Client: The target is PTS sugar transporter subunit IIA from an Elusimicrobiota bacterium.

Target sequence: MAKPSIPIKILDILKQENILIDLKAQIKLDALKEMTAQALNKEEPSVKDEIVQALLDRERLGSTGIGSGVAVPHAKSPRVGQIICALSMSKKGIDFQALDQAPVYIVFLLVAPPNSQSEHLNILARIVRLLKDRVFRQALREAKTKEEVVKLIGAEDV

Starting minibinder: MKKKKKEIRELFEAIEELFFKLMRALRKALKEIIKEEFGEEEAKKLFKIVDMYFDYIKFRFIVYLIAYEKKLAKQ

The predicted pose of the binder on its target:
């Protein structure tokens, strides 16, 4: 990175419109499709399909379910020109095939350009840190609006 | 308590950064070895796989390191 002076924060990348308070999917594939469709709603179906496939290919190396009802699916794709993120909460839970075999209730999806070096990893580390906090996870699951979610992230992602 | 958590977080972020620097050097070296061994055209096919595995390793390291960070911050 030629001239970074301030760490990239989650809200620099996560747009409010890409927050889904009530993700409807109940299995991993459907969750990836639903979140990709929201985050890339202006893209052609073939682009969305390619990105879902990249996310699945990454999942095959090892689940991105990190425990405590959280998954952080991520991939690199040449179809995006910048990092794209989405965040969702599920009321019923998602069979995400997590290693602990427990349902997932919070999903943070990230897609980065192929030559992204540390930016996507810095964002992933920041969100993983927040989502390891039980109080923060509960607040996210109880949030009723996207605006509440933005405020929660902004207060905690220092 | 907030000062302790901030100091622990800064230490672990430094460790993450050093690990990423190491991984970047290893990936570069491996790609050069692959190019020498298989030629440029075949190596390009393998680079995508190499990149995916290095991203996987870095992700797993982050998750494990943060788990320890949170454990220490509770003490």
């Amino acid at each position: 990175m030629a001239k970074p002076s301030i760490p990239i924060k989650i809200l620099d990348i996560l747009k409010q419109e890409n927050i889904l308070i009530d993700l409807k999917a109940q299995i991993k594939l459907d969750a990836l499709k639903e979140m990709t469709a929201q985050a890339l709603n202006k893209e052609e179906p073939s682009v969305k399909d390619e990105i879902v496939q990249a996310l699945l290919d990454r999942e095959r190396l090892g689940s991105t379910g990190i425990g405590s009802g959280v998954a952080v699916p991520h991939a690199k794709s040449p179809r995006v020109g910048q990092i794209i993120c989405a965040l969702s909460m599920s009321k019923k839970g998602i069979d995400f095939q997590a290693l602990d075999q427990a349902p997932v209730y919070i999903v943070f999806l990230l897609v980065a350009p192929p030559n992204s070096q540390s930016e996507h990893l810095n964002i992933l580390a920041r969100i993983v840190r927040l989502l390891k906090d039980r109080v923060f996870r509960q607040a996210l699951r109880e949030a009723k609006t996207k605006e509440e979610v933005v405020k929660l992230i902004g207060a905690e992602d220092v | 308590m907030k000062k302790k958590k901030k100091e622990i977080r800064e230490l672990f972020e430094a460790i993450e950064e050093l690990f990423f620097k190491l991984m970047r050097a290893l990936r570069k070296a491996l790609k050069e070895i692959i190019k020498e061994e298989f030629g440029e055209e075949e190596a390009k096919k393998l680079f995508k796989i190499v990149d995916m595995y290095f991203d996987y390793i870095k992700f797993r390291f982050i998750v494990y390191l943060i788990a320890y960070e949170k454990k220490l911050a509770k003490q």

Consultant: Every structure and binding outcome here is computed rather than measured.

Client: How does predicted affinity respond to K58N in the binder?

Consultant: It rises sharply, making this the current lead. Binder Asn58 rests against target Leu121, as the lysine did, and binder Asp55 gains a hydrogen bond to target His120. A short, neutral side chain probably suits that hydrophobic neighbour better than a charged one.

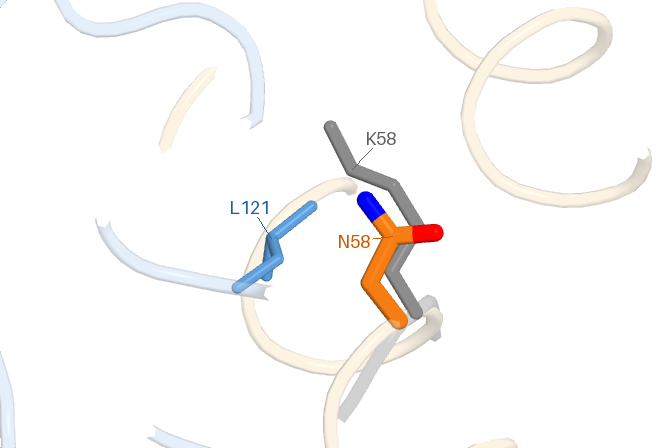
K58N beside target Leu121, with the old side chain gray, the new one orange and the target's residues blue. Throughout, dashed lines are the polar contacts of just the one model drawn; only those that persist from model to model count as bonds in the text.

Client: Should E17Q with A67E be avoided?

Consultant: No, the pair boosts predicted binding and is carried forward. Neither position had much contact before. Now binder Gln17 hydrogen-bonds to target Asn122, and binder Glu67 forms a salt bridge with target Lys132. Either could explain the gain.

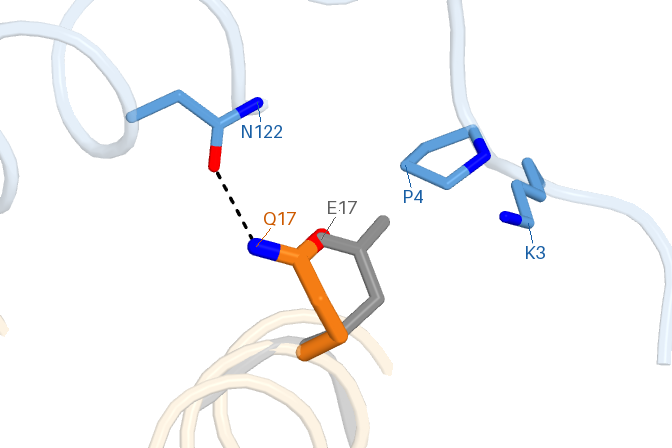
E17Q with target Lys3, Pro4 and Asn122.

Client: Would Q17M, K21D, Y53E and E69Q disrupt binding?

Consultant: Yes, modelled binding is badly disrupted. The binder loses its hydrogen bond to target Asn122 and most of position 53's contact with target Leu61. Its Gln69 offers target Arg129 a hydrogen bond in place of a salt bridge. Binder Asp21 reaches target Met1, apparently without compensating.

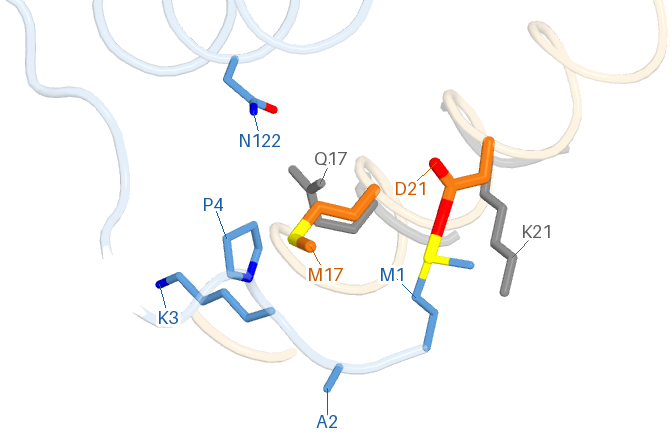
Q17M and K21D with target Met1 through Pro4 and Asn122.

Client: Does the design with R24I, K28N, K48Y and M52L outperform the current lead?

Consultant: Yes, it is predicted to bind better and becomes the lead. Binder Tyr48 hydrogen-bonds to target Asp57, where lysine had no lasting contact, and Leu52 keeps methionine's partners. Binder Ile24 lies against target Gln117 and Ser118, giving up a hydrogen bond, while Asn28 only grazes the target. No single change can be credited.

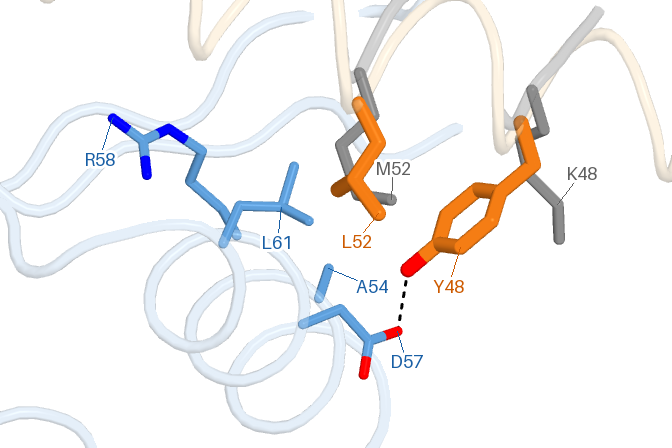
M52L and K48Y with target Ala54, Asp57, Arg58 and Leu61.

Client: Is combining R9A, R27N, D55E and E67I harmful or helpful?

Consultant: Neither, by prediction, so the lead stays. Both binder arginines lose their hydrogen bonds, and salt bridges to target Lys76 and Lys132 disappear. However, those arginines sat near positive target residues, so reduced repulsion may offset the losses.

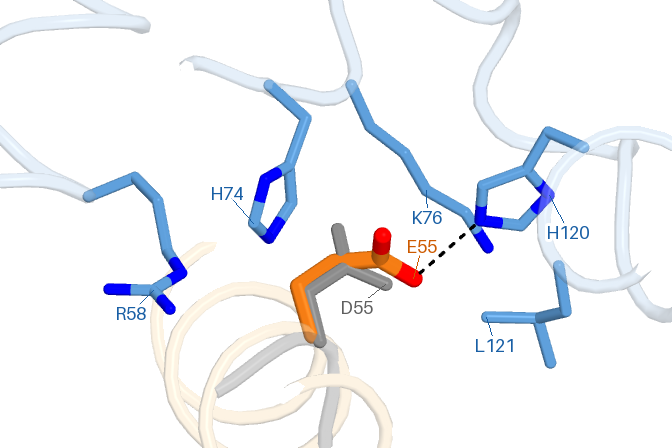
D55E with target His74, Lys76 and His120.

Client: What happens to predicted affinity with E13L, E16H, Q17S and D55E?

Consultant: It falls steeply. The binder's first helix loses both salt bridges to target Arg129 and its hydrogen bond to target Asn122. Binder Glu55 preserves the aspartate's interactions, so the combined first-helix losses are the likelier cause.

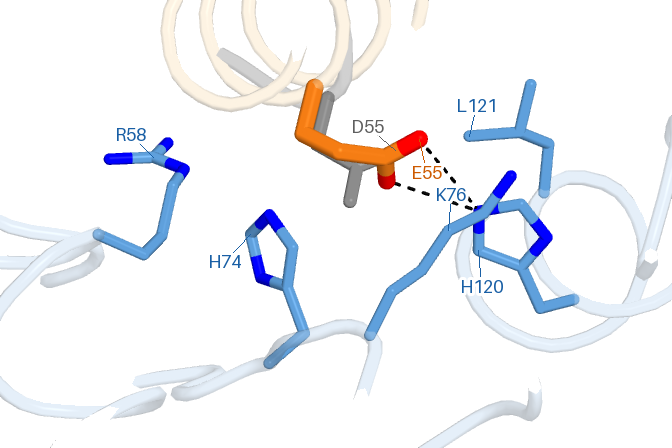
D55E near target Lys76, His120 and Leu121.

Client: Should I avoid E16D with Y56H?

Consultant: Yes, expected binding drops. The shorter binder Asp16 loses the salt bridge to target Arg129. Binder His56 still meets target Arg58 and Leu61 and adds a hydrogen bond, but offers less hydrophobic surface than tyrosine. This design cannot separate the two effects.

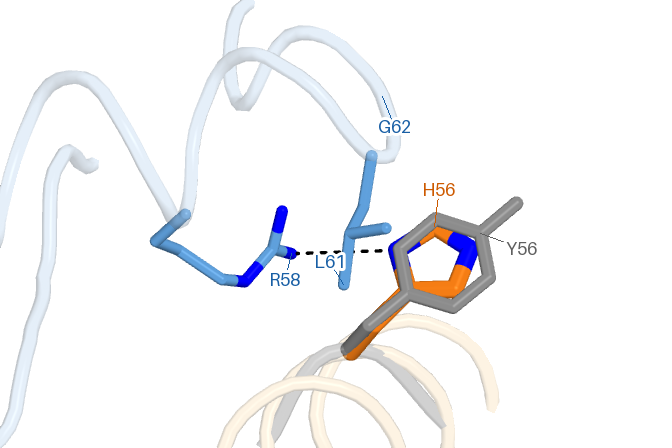
Y56H with target Arg58, Leu61 and Gly62.

Client: Would K3E disrupt binding?

Consultant: No, predicted binding looks undisturbed, and the lead stays. Neither side chain at binder position 3 steadily touches the target, which probably explains why reversing the charge matters so little.

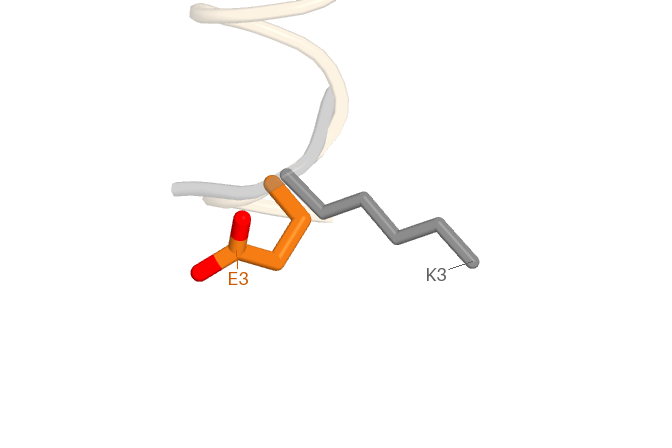
K3E, with no target residue near enough to draw.

Client: Does a design with F12E, F59M, I66Y and E67L beat the current lead?

Consultant: No, it is predicted to underperform badly. Binder Phe59 touches target Thr64, Ile66, Val72, His74 and Val128, whereas methionine reaches only Val72, His74 and Leu124. Binder Tyr66 gains a hydrogen bond to target Arg129 but leaves target Ala125. Binder Leu67 loses the salt bridge to target Lys132, which the new Glu12 merely brushes. Poorer hydrophobic fit plausibly contributes.

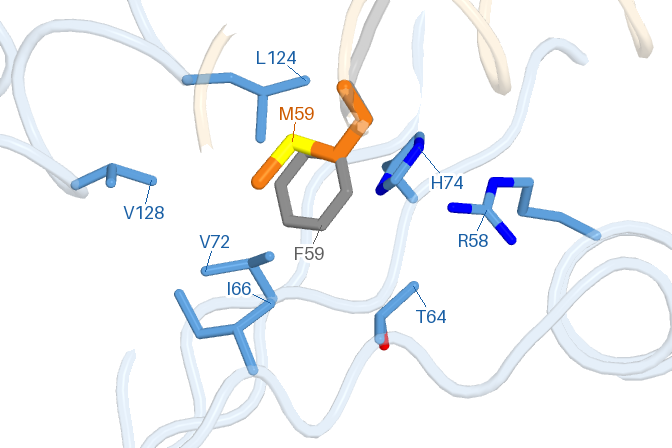
F59M with target Thr64, Ile66, Val72, His74, Leu124 and Val128.

Client: Does E16Q hurt or help?

Consultant: Neither, the predictions suggest, so it is not kept. Binder Gln16 loses the salt bridge to target Arg129, which seems dispensable, perhaps because binder Glu13 and Glu69 still pair with that arginine.

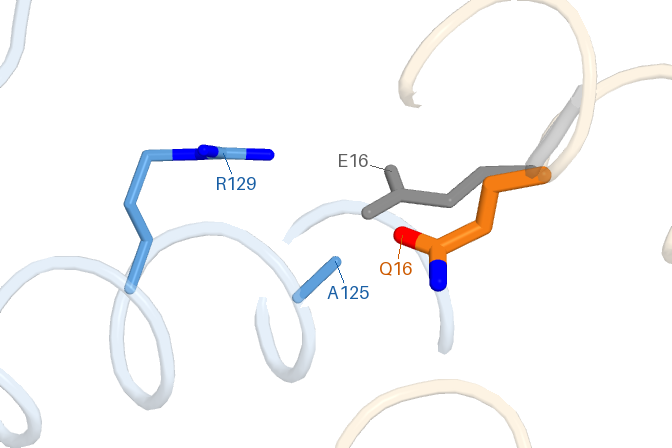
E16Q with target Ala125 and Arg129.

Client: Describe the effect of Y53I on predicted affinity.

Consultant: It holds steady, and the lead is unchanged. Binder Ile53 only skims target Leu61, where tyrosine made firm contact, so that contact appears nonessential.

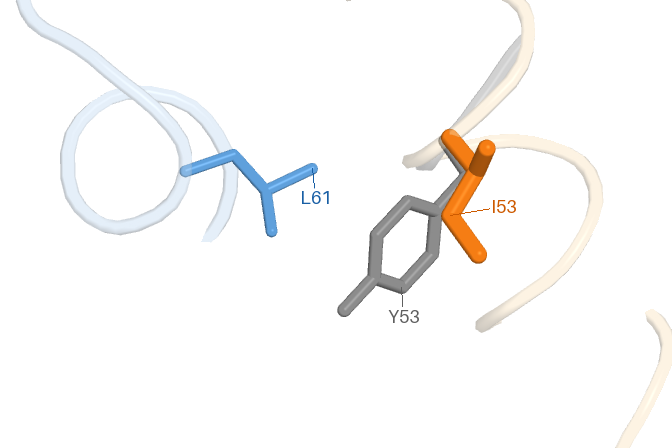
Y53I beside target Leu61.

Client: Is the combination of R27H, Y53W, F59W and E69Y one to avoid?

Consultant: Yes, computed binding drops. Binder Trp59 keeps phenylalanine's partners, but Trp53 hardly reaches target Leu61. The binder also loses position 69's salt bridge to target Arg129 and position 27's hydrogen bond to the target's Ser116 backbone. Those polar losses may contribute.

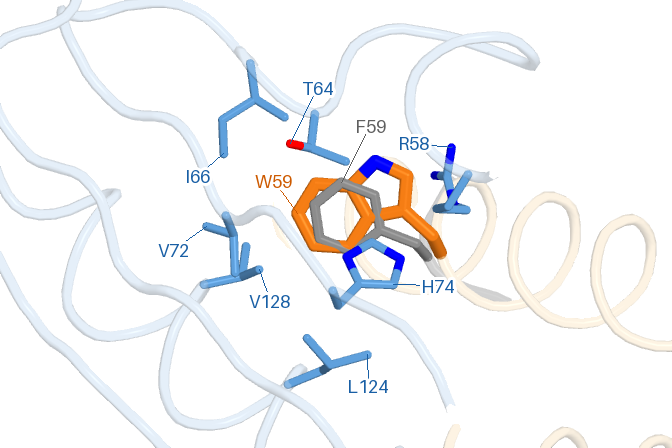
F59W with target Thr64, Ile66, Val72, His74 and Val128.

Client: Would Y56R, V63D, E67A and E69D interfere with binding?

Consultant: Yes, predicted binding suffers severely. The binder has no reliable placement, so its new contacts are unknown. Plausibly, its Arg56 repels target Arg58, and its Asp63 puts a charge where valine met the target's hydrophobic Ile66 and Val128.

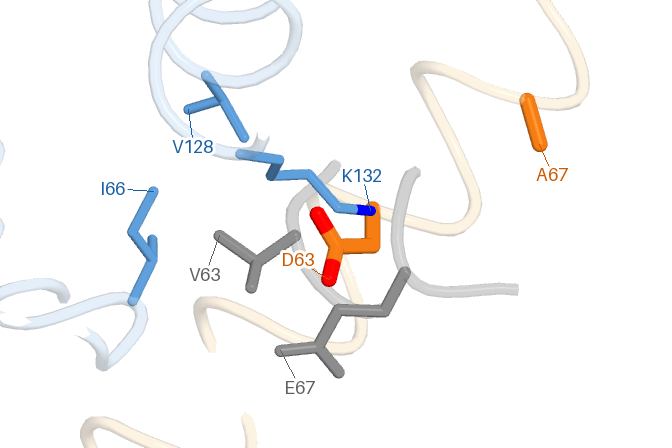
V63D and E67A with target Ile66, Val128 and Lys132.

Client: Do R9Q, E16D, F20V and Y48W together outperform the current lead?

Consultant: No, modelled binding is far weaker. Binder Trp48 loses the hydrogen bond to target Asp57, and Gln9 loses the one to the target's Val158 backbone. Binder Asp16 keeps its salt bridge this time, and Val20 still touches target Leu121. Hydrogen bonds to target Asn122 and Gln117 also vanish, suggesting cumulative damage.

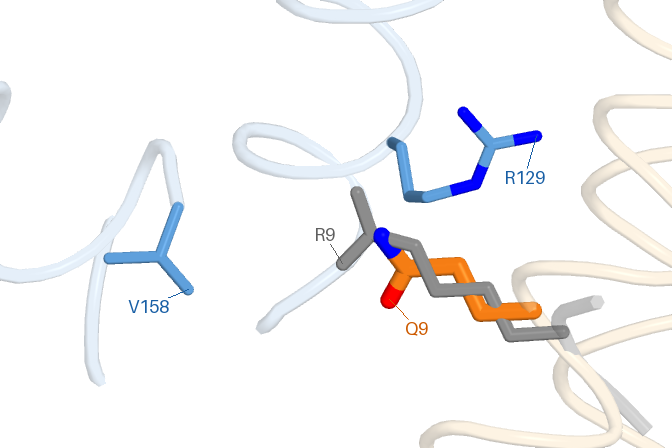
R9Q with target Arg129 and Val158.

Client: Are R9V, Y53E, D55H and E67M harmful or helpful?

Consultant: Very harmful, by prediction, and no dependable bound arrangement emerges. The changes remove the acids that paired with target Lys76 and Lys132 and put a charge beside target Leu61, but these are only possible explanations.

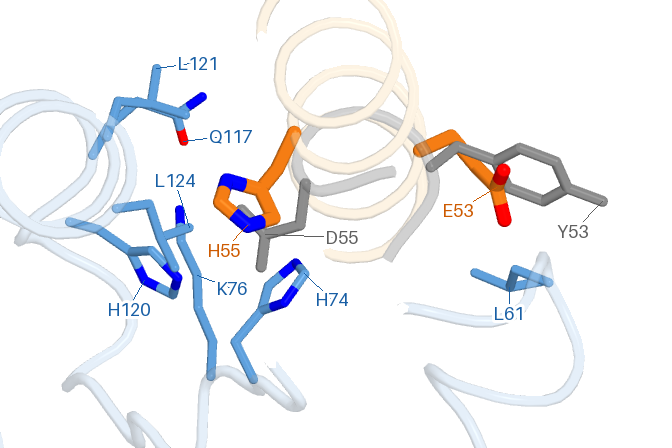
D55H and Y53E with target Leu61, Lys76 and His120.

Client: How does predicted affinity move with E13K, D51N, D55E and E69M?

Consultant: It falls. Binder positions 13 and 69 lose their salt bridges to target Arg129, and Asn51 no longer touches target Lys76, although binder Glu55 still pairs with it. Removing several acids from this positive surface probably costs more than removing one.

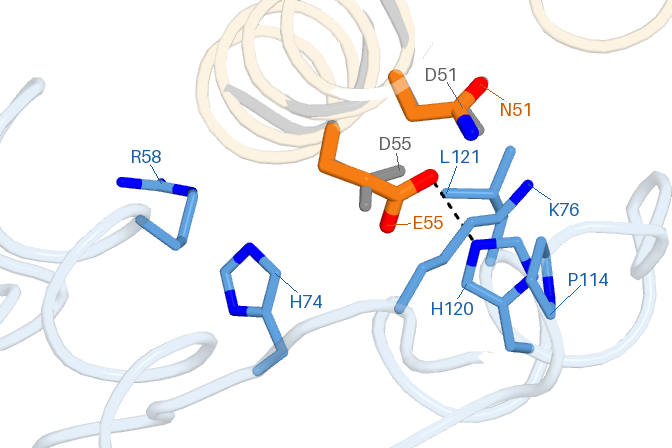
D55E and D51N with target Lys76, Pro114 and His120.

Client: Should E16Q with I49E be avoided?

Consultant: Not necessarily; the pair is neutral for predicted binding, and the lead stays. Binder Gln16 again gives up the salt bridge to target Arg129, while binder position 49 has no stable contact either way.

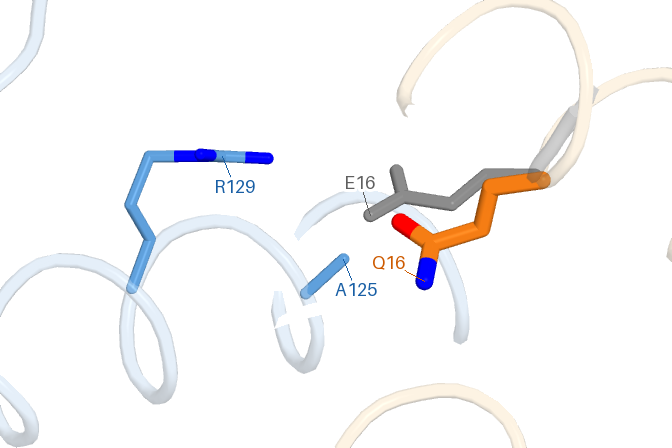
E16Q near target Ala125 and Arg129.

Client: Which design is best overall?

Consultant: The one carrying K58N, E17Q, A67E, R24I, K28N, K48Y and M52L. It is predicted to bind far better than the start, with a confidently modelled interface.

Its sequence: MKKKKKEIRELFEAIEQLFFKLMIALRNALKEIIKEEFGEEEAKKLFYIVDLYFDYINFRFIVYLIEYEKKLAKQ

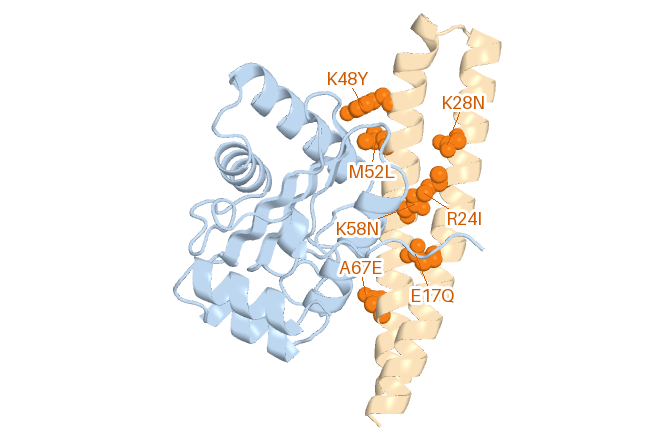
The final complex, with the target pale blue, the binder pale orange and side chains that differ from the start as orange spheres.

Client: What does this target want from a binder?

Consultant: The predictions favor a hydrophobic centre with polar partners around it. Binder Phe59, Ile62, Val63 and Ile66 cover the patch around target Ile66, Val72, Ala125 and Val128, while binder Leu52 and Tyr56 cover target Arg58 and Leu61. Beside target Leu121 sit binder Phe20 and Asn58, and replacing lysine with that neutral asparagine is the only gain traced to a single change.

Around the centre, they favor acids facing positive residues: binder Glu13 and Glu69 at target Arg129, binder Asp55 at target Lys76, and binder Glu67 at target Lys132. Hydrogen bonds from binder Gln17 and Tyr48 to target Asn122 and Asp57 also accompany gains. The binder tolerates glutamate at positions 3 and 49, glutamine at 16 and isoleucine at 53.

The predictions disfavor adding charge against hydrophobic target residues, reshaping the central side chains together, or replacing several of the acids around target Arg129 at once, though each warning rests on designs with multiple changes.